# Reading a Binder Against a RidA Family Protein

Let's start with the surface our binder covers. Part of it is greasy, built from small and medium hydrophobic side chains on the target's helices. Around that patch sit several acidic residues, some on a helix and some in a nearby loop. So the surface offers two things at once: something oily to cover and negative charge to answer.

The target is a RidA family protein from Nocardioides, and the binder is a minibinder of 64 residues. Nothing here was measured: the structures are computed, and the calls on binding are derived from those modelled interfaces.

Target sequence: MEKKAFGPASPAPYSGGVISGDLVFVSGQVGKDPESGETAESVADQTAAALENLKAVLADAGLDLGDVVKTTVFLTDVTTIDEMNAVYRAAFPEPLPCRSTIGVAGLPAPEFKVEIEAVARARS

Starting binder sequence: MSDYRKMSLDEQVELLQKNGKNAVITRRKRKGELWHILLLEGRIISSSDPDKIRDVLVKELEAI

Modelled complex:
């Protein structure tokens, strides 16, 4: 079965999302508004924006956050995990996706503090 | 309680938190407008109209 790309059109050298069999892969989302280009300042605000962006990409595949089975959260400062968690826990319905949380040296731009990628289950 | 609608959005969210709900509100600028992003018990609801957010919050408060 062929993999299928979806998500917003972009000149970037990657797809916003890819469906492969029963799994749906969504590229990492940052706390940047895709239309205005504005990036929120705090980890909390960037987390909320990243999760809203993730929800929008999933919606292009007819999915929502409840279909997510795995997330990976990248933080440029891992000591901000409690601030990120305070927002993150409100976004997902039960059962929660499994998760890795990782401190990284940097993200694609210096203002990015949080990036979230996801794997979801496709609906039959 | 009839007073929930008189509370600010932030006060409504804080009261939900005190009652054990996973609730967060943040803001972002989008196309020159202030948008409210409500994350509430596994849902994300966004609007530039604070009354749409208040309706959701008041309904949740009334259900406690």
């Amino acid at each position: 079965m062929e993999k299928k790309a979806f998500g917003p059109a972009s000149p970037a050298p990657y797809s916003g999302g890819v469906i492969s069999g029963d799994l749906v892969f969504v590229s990492g989302q940052v706390g940047k508004d895709p239309e205005s280009g504005e990036t929120a300042e705090s980890v909390a605000d960037q987390t909320a924006a990243a999760l809203e962006n993730l929800k929008a990409v999933l919606a292009d595949a007819g999915l929502d956050l409840g279909d997510v089975v795995k997330t990976t959260v990248f933080l440029t400062d891992v000591t901000t995990i409690d601030e990120m968690n305070a927002v993150y826990r409100a976004a997902f319905p039960e059962p929660l996706p499994c998760r890795s949380t990782i401190g990284v040296a940097g993200l694609p731009a210096p203002e990015f503090k949080v990036e979230i990628e996801a794997v979801a289950r496709a609906r039959s | 309680m009839s007073d929930y609608r008189k509370m600010s959005l932030d006060e409504q969210v804080e009261l939900l938190q005190k009652n054990g709900k996973n609730a967060v509100i943040t803001r972002r600028k989008r196309k020159g407008e202030l948008w409210h992003i409500l994350l509430l018990e596994g849902r994300i609801i966004s609007s530039s109209d604070p009354d749409k957010i208040r309706d959701v919050l008041v309904k949740e408060l009334e259900a406690i």

On the target, the greasy patch is A48, L51, V87, A90 and A91, and the acids are D33, E35, E38, D45 and E52. The binder meets them with three strands and their connecting loops. L39 and I44 cover the patch, while R28, R30 and K31 pair with acids. This design is our first reference. A variant predicted to be better replaces it, and its edits carry forward.

## 1. R30H and G42V

For the R30H and G42V variant, the predicted binding affinity declines sharply. In the reference, the binder's R30, on strand 1, forms a salt bridge with the target's E52. G42, in a loop, shares a backbone-to-backbone hydrogen bond with A90. With both edits in, the model finds no placement it trusts, so there are no new contacts to read. Valine's extra bulk may crowd that close loop, but the two edits can't be separated. The reference stands.

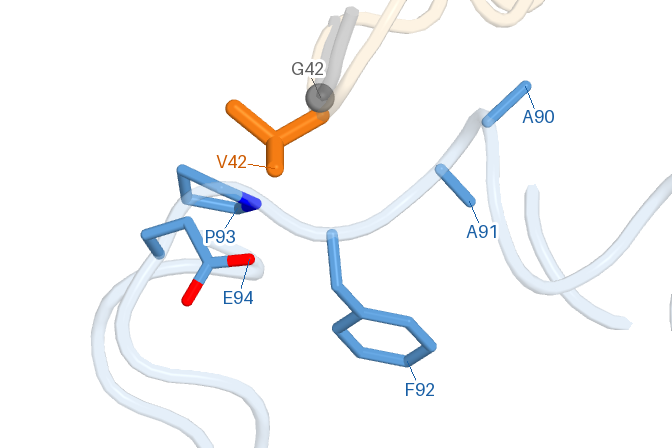
G42V laid onto the earlier design's pose, near target residues A90, A91, F92, P93 and E94, with the old side chain gray, the new one orange and the target's residues blue. Dashes in these pictures mark polar contacts in a single prediction; the description keeps to bonds found in a majority of the models.

## 2. R30Y and I37R

Once R30Y and I37R are in the sequence, affinity is predicted to be lower. Y30 gives up the salt bridge with the target's E52 and rests against E35 and S36 instead. On strand 2, I37 lay against E52; R37 now forms a salt bridge with it and also touches A48 and A49. But the binder's R28 loses its own salt bridge with E52, its hydrogen bond to N53 and its packing on A49. Perhaps the new arginine competes with R28 for the same acid. We keep the reference.

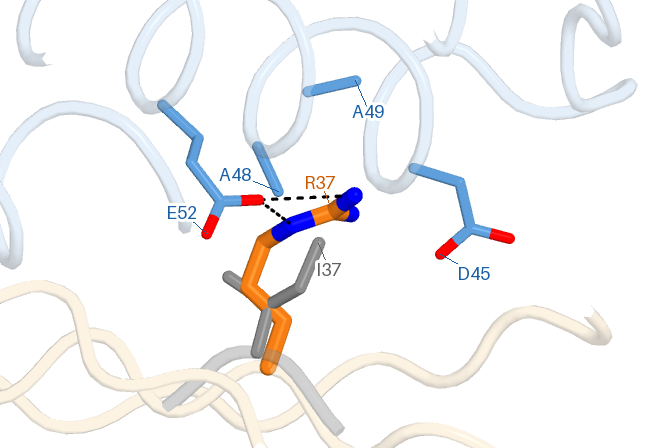
I37R beside target residues D45, A48, A49 and E52.

## 3. A23N

In comparison to the running best, the binder carrying A23N shows a predicted loss of affinity for the target. Position 23 is on strand 1, where alanine makes only slight contact with the target's A90, and asparagine does the same. The one recorded change is elsewhere: the binder's I37 no longer packs against E52. That is thin evidence, and the contacts don't really explain the result. The reference is unchanged.

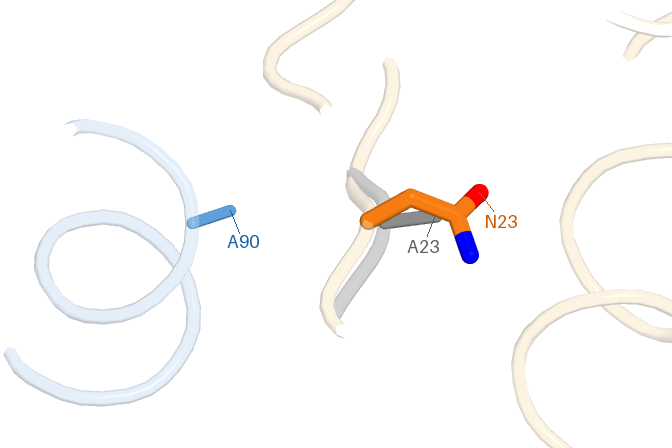
A23N beside target residue A90.

## 4. E41N and I44L

If E41N and I44L are applied to the binder, binding is predicted to go up. N41, in a loop, grazes the target's A90 just as E41 did. On strand 3, L44 keeps I44's packing on L51, E52, K55 and L65 but loses A91. Elsewhere, the backbones of the binder's R30 and K31 gain hydrogen bonds to E38, and I37 reaches A48, while N22 loses its packing on R89. Most of the gains lie away from the edited positions, which suggests the binder has resettled slightly. Neither edit can claim the credit alone. This variant becomes the reference.

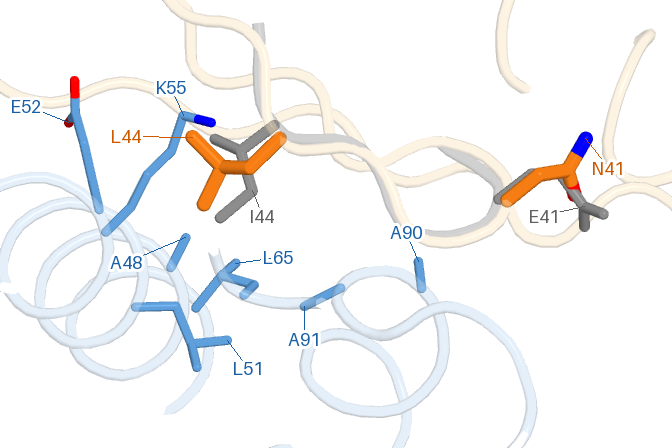
I44L and E41N with target residues A48, L51, E52, K55, L65, A90 and A91.

## 5. T26A and L39F

For the T26A and L39F variant, the predicted binding affinity improves. On strand 1, T26 packed on the target's A48; A26 packs on D45. On strand 2, L39 covered V87, A90 and A91, and F39 keeps all three while adding A48 and L51. The binder's N22 side chain also gains a hydrogen bond to the backbone of R89, R27's backbone gains one to D45, and K29 now packs on E38. In exchange, R30 loses its backbone bond to E38, and L44 loses L51 and L65. A larger aromatic side chain plausibly covers more of the greasy patch, though the edits came as a pair. Both carry forward in the new reference.

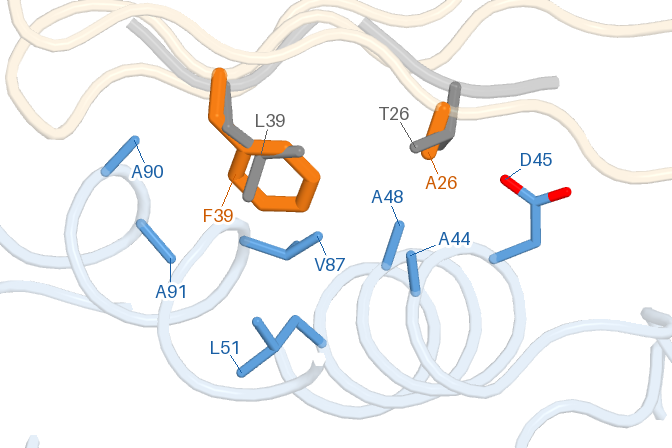
L39F and T26A with target residues A44, D45, A48, L51, V87, A90 and A91.

## 6. G32V and L44I

Once G32V and L44I are in the sequence, affinity is predicted to be far lower. The binder's G32 sits in a loop, where its backbone hydrogen-bonds to the target's E38. L44 packs on E52 and K55. The variant yields no reliable pose. Isoleucine was already at 44 in the starting design, so suspicion leans towards bulk at G32, but this pair can't prove it. The reference holds.

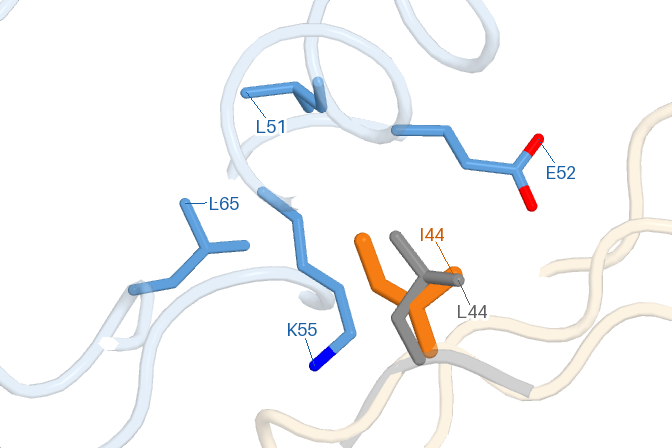
L44I beside target residues L51, E52, K55 and L65.

## 7. I37V and R43K

In comparison to the running best, the binder carrying I37V and R43K shows a predicted loss of affinity for the target. I37 packs on the target's A48 and E52; V37 keeps only E52. On strand 3, K43 touches A90 as lightly as R43 did and keeps the positive charge. The shorter valine probably covers too little, although R43K isn't cleared. We stay with the reference.

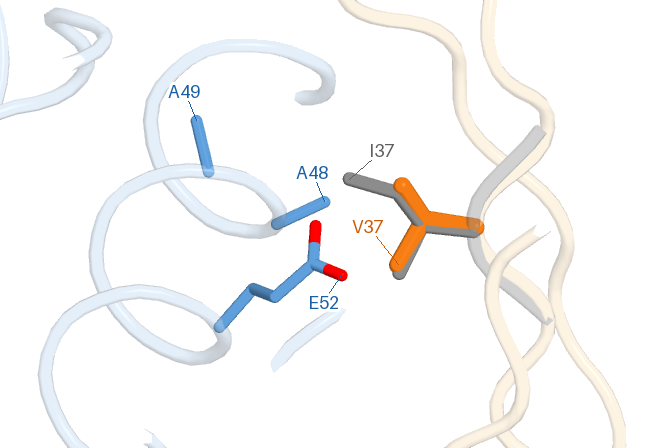
I37V beside target residues A48, A49 and E52.

## 8. K29Y and G32L

If K29Y and G32L are applied to the binder, binding is predicted to go down steeply. In the reference, K29 packs on the target's E38, and G32's backbone hydrogen-bonds to that same residue. The model can't place the variant with confidence. Leucine's bulk in the glycine loop is a reasonable suspect, but K29Y changes the same neighborhood. The reference remains.

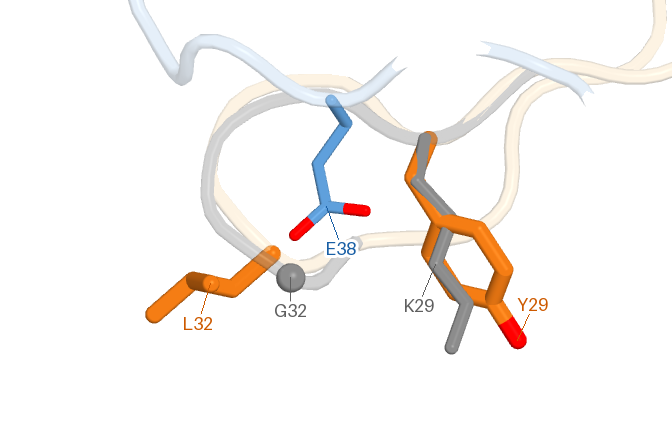
K29Y and G32L beside target residue E38.

## 9. R28Q and R30S

For the R28Q and R30S variant, the predicted binding affinity falls a long way. R28 is the busiest residue on strand 1. Its side chain hydrogen-bonds to N53 and to the backbones of K32 and A49 on the target, packs on A49, and forms a salt bridge with E52. R30 packs on D33 and pairs with both D33 and E52. No dependable pose comes back. Both edits remove positive charge facing acids, which likely hurts, though the shares are unknown. The reference is kept.

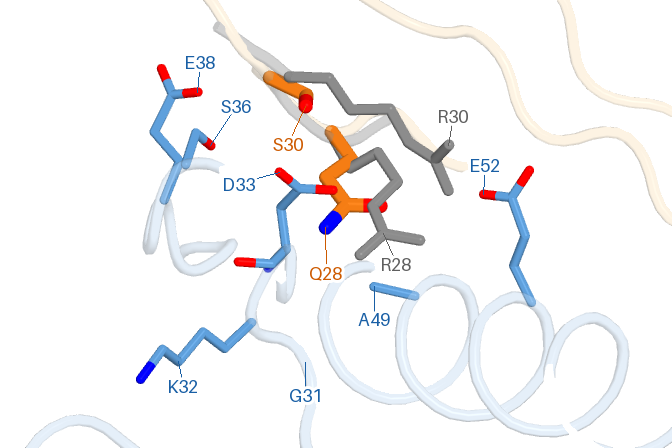
R28Q and R30S laid onto the earlier design's pose, near target residues G31, K32, D33, S36, E38, A49 and E52.

## 10. F39I and S46D

Once F39I and S46D are in the sequence, affinity is predicted to be lower. I39 still packs on the target's A48, A90 and A91 but loses L51 and V87. On strand 3, S46 hydrogen-bonded to E52, whereas D46 sits against that residue with a like charge. The binder's L44 gains L51 and A91, and N22 loses its bond to R89's backbone. Repulsion between the two acids may contribute, but so may the smaller side chain at 39. The reference stays put.

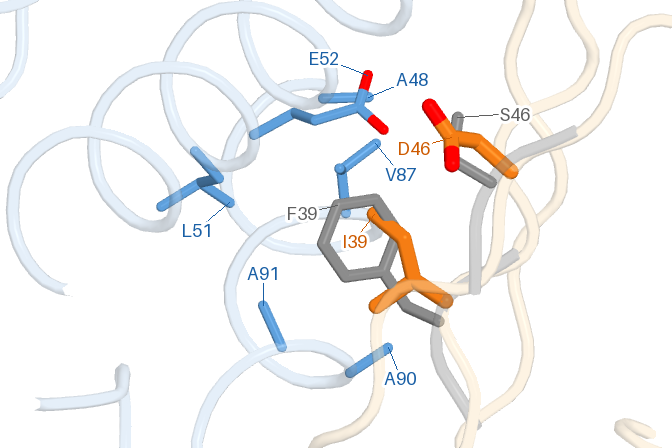
F39I and S46D with target residues A48, L51, E52, V87, A90 and A91.

## 11. R27M and F39Y

In comparison to the running best, the binder carrying R27M and F39Y shows a large predicted loss of affinity for the target. R27, on strand 1, has a backbone hydrogen bond to the target's D45, and F39 covers A48, L51, V87, A90 and A91. With both changed, the pose is no longer trustworthy. Tyrosine's polar hydroxyl may suit that greasy patch poorly, but R27M could matter as much. No change of reference.

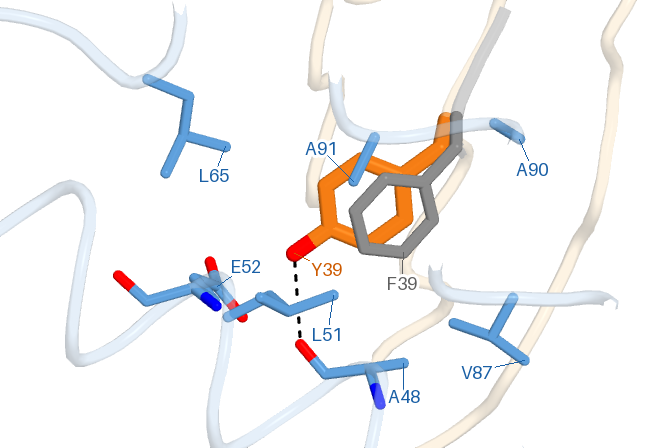
F39Y with target residues A48, L51, E52, L65, V87, A90 and A91.

## 12. I37Y and F39L

If I37Y and F39L are applied to the binder, binding is predicted to go down severely. I37 packs on the target's A48 and E52, beside the patch under F39. Here too the model offers no confident arrangement. Leucine at 39 did give a readable interface in earlier designs, so the bulky tyrosine at 37 looks the likelier problem, tentatively. The reference survives.

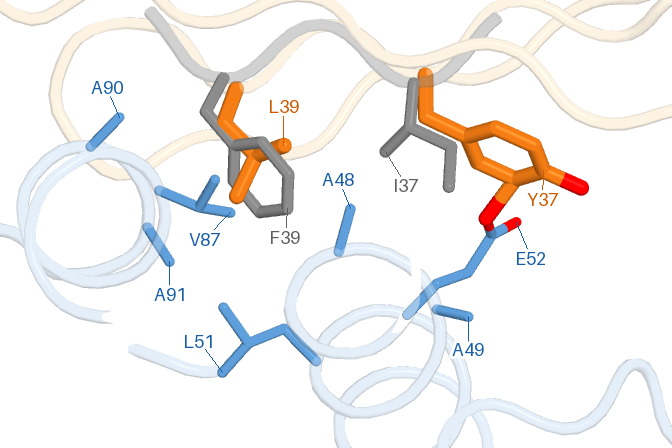
F39L and I37Y with target residues A48, A49, L51, E52, V87, A90 and A91.

## 13. K29M and N41D

For the K29M and N41D variant, the predicted binding affinity holds roughly steady. M29 packs on the target's E38 as K29 did, and D41 brushes A90 much like N41. A long side chain at 29 may be enough without the charge, unless the two edits offset each other. The reference isn't replaced.

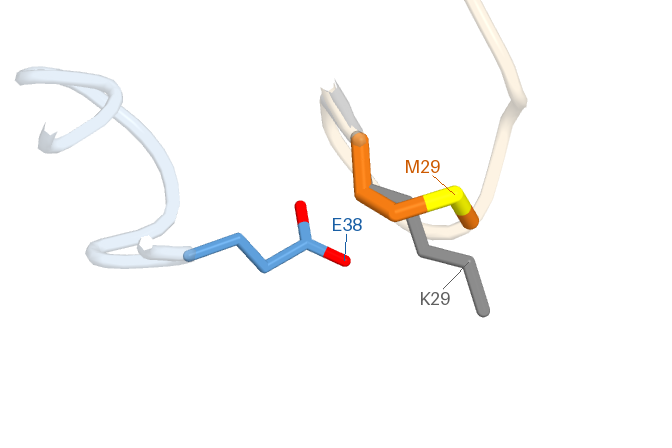
K29M beside target residue E38.

## 14. A26E and G32S

Once A26E and G32S are in the sequence, affinity is predicted to be much lower. The binder's A26 packs on the target's D45, and G32 offers its backbone to E38. The variant has no pose worth interpreting. Glutamate would bring negative charge towards D45, a plausible source of repulsion, but the glycine changed too. We return to the reference.

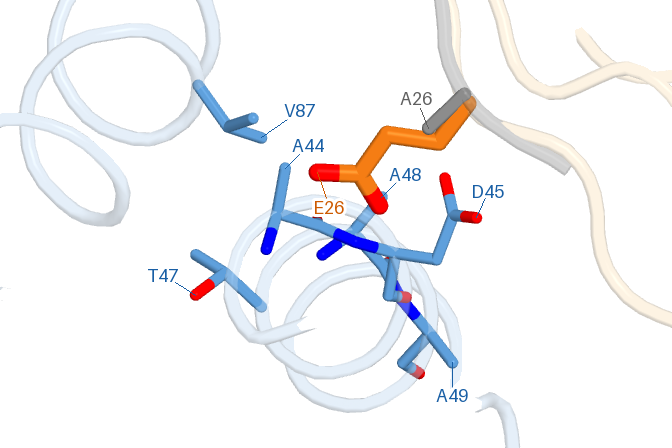
A26E laid onto the earlier design's pose, near target residues A44, D45, T47, A48, A49 and V87.

## 15. N22P

In comparison to the running best, the binder carrying N22P shows a predicted loss of affinity for the target. N22, in a loop, uses its side chain to hydrogen-bond to the backbone of the target's R89, and it packs on A90. P22 only skims A90. Proline's side chain can't form that hydrogen bond, which probably accounts for some of the loss. The edit is dropped.

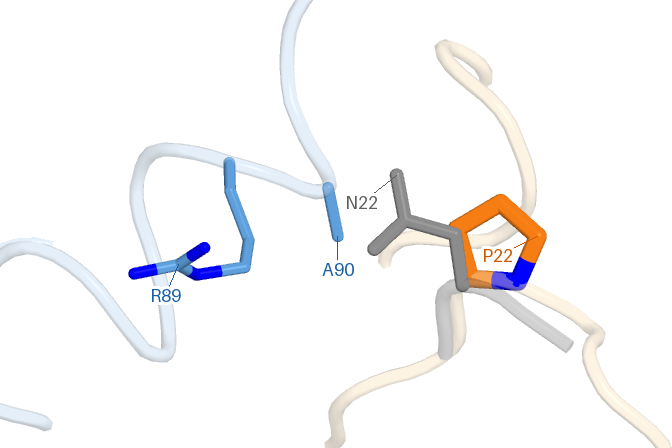
N22P beside target residues R89 and A90.

## 16. R28K

If R28K is applied to the binder, binding is predicted to go down dramatically. K28 still forms salt bridges, with the target's D33 and E52. Gone are the hydrogen bonds to N53 and to the backbones of K32 and A49, along with the packing on A49. Nearby, the binder's R30 loses its salt bridge with E52 but packs on E35, and K29 leaves E38. Positive charge alone seems insufficient here; arginine can make more hydrogen bonds than lysine. The reference keeps R28.

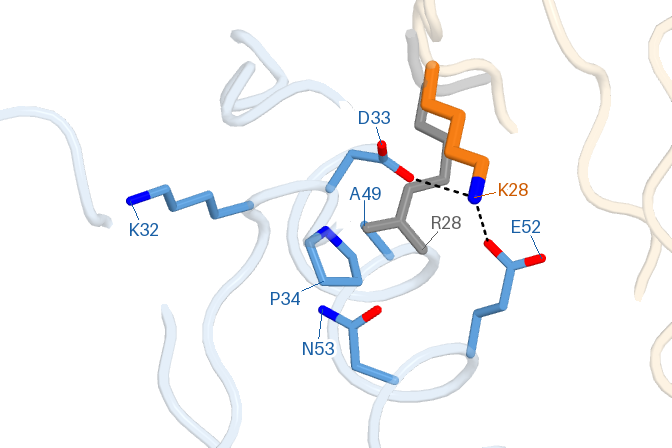
R28K with target residues K32, D33, P34, A49, E52 and N53.

## 17. R27E

For the R27E variant, the predicted binding affinity declines. The backbone hydrogen bond to the target's D45 survives, so the contact list shows no loss. What changes is the side chain's charge, from positive to negative near an acid, and repulsion is a fair guess. R27 stays in the reference.

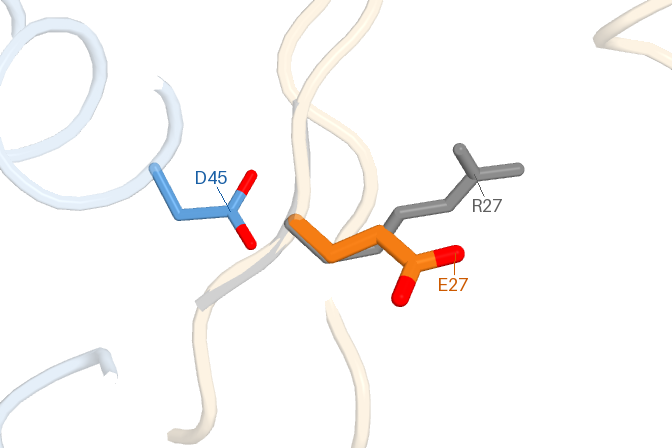
R27E beside target residue D45.

## 18. V24A

Once V24A is in the sequence, affinity is predicted to be higher. On strand 1, V24 packs on the target's V87; A24 makes only faint contact with A86, V87 and A90. The binder's R30 also loses its packing on D33. On paper that is less contact, not more, so the contacts don't explain the gain. The edit carries forward.

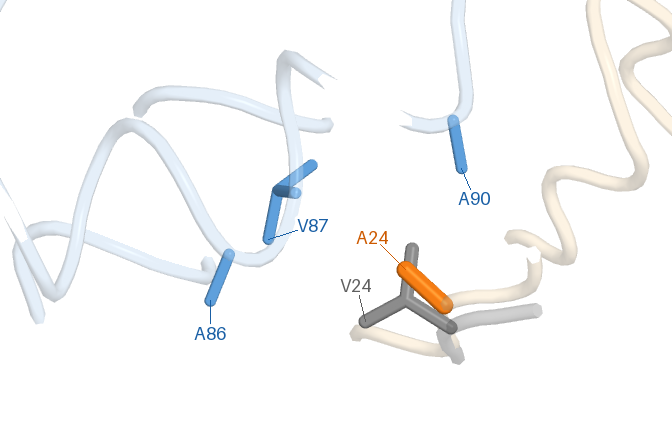
V24A beside target residues A86, V87 and A90.

## The final design

The V24A variant is the overall best, and it is predicted to bind far better than the starting design. It carries V24A, T26A, L39F, E41N and I44L.

Final binder sequence: MSDYRKMSLDEQVELLQKNGKNAAIARRKRKGELWHILFLNGRLISSSDPDKIRDVLVKELEAI

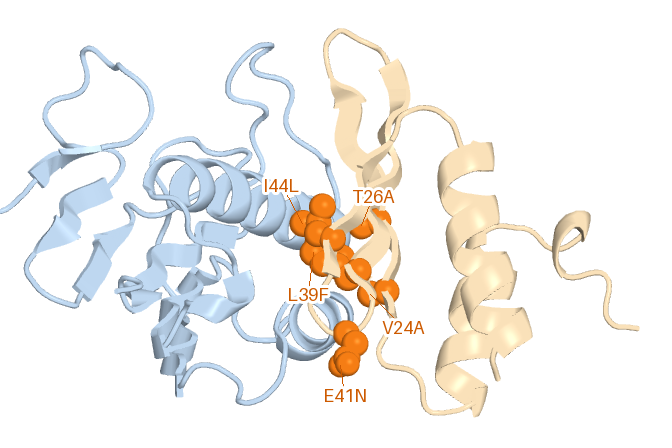
The whole final complex, with the target pale blue, the binder pale orange, and the side chains that differ from the start shown as orange spheres.

## What this target wants from a binder

The predictions favor an aromatic, fully nonpolar side chain at 39, over the target's A48, L51, V87, A90 and A91. Phenylalanine arrived with a gain, and isoleucine, tyrosine and leucine all fared worse in its place, though always alongside another edit. Isoleucine suits 37, where arginine, valine and tyrosine each came with a loss, again in pairs. Leucine serves well at 44.

Facing the acids, keep arginine at 28: lysine alone was predicted to be very costly. Arginine also looks right at 30, though every replacement there had company. At 27, avoid negative charge near D45. Position 29 seems more forgiving, since methionine came through without apparent cost.

In the loops, N22 earns its place through R89's backbone. Leave G32 alone: valine, leucine and serine all coincided with collapse, even if none was tested by itself. G42 deserves similar caution, on thinner evidence.

On strand 1, the predictions favor alanine at 23, 24 and 26, with the case at 26 resting on paired edits. And 24 is a useful reminder that more contact doesn't always mean stronger predicted binding.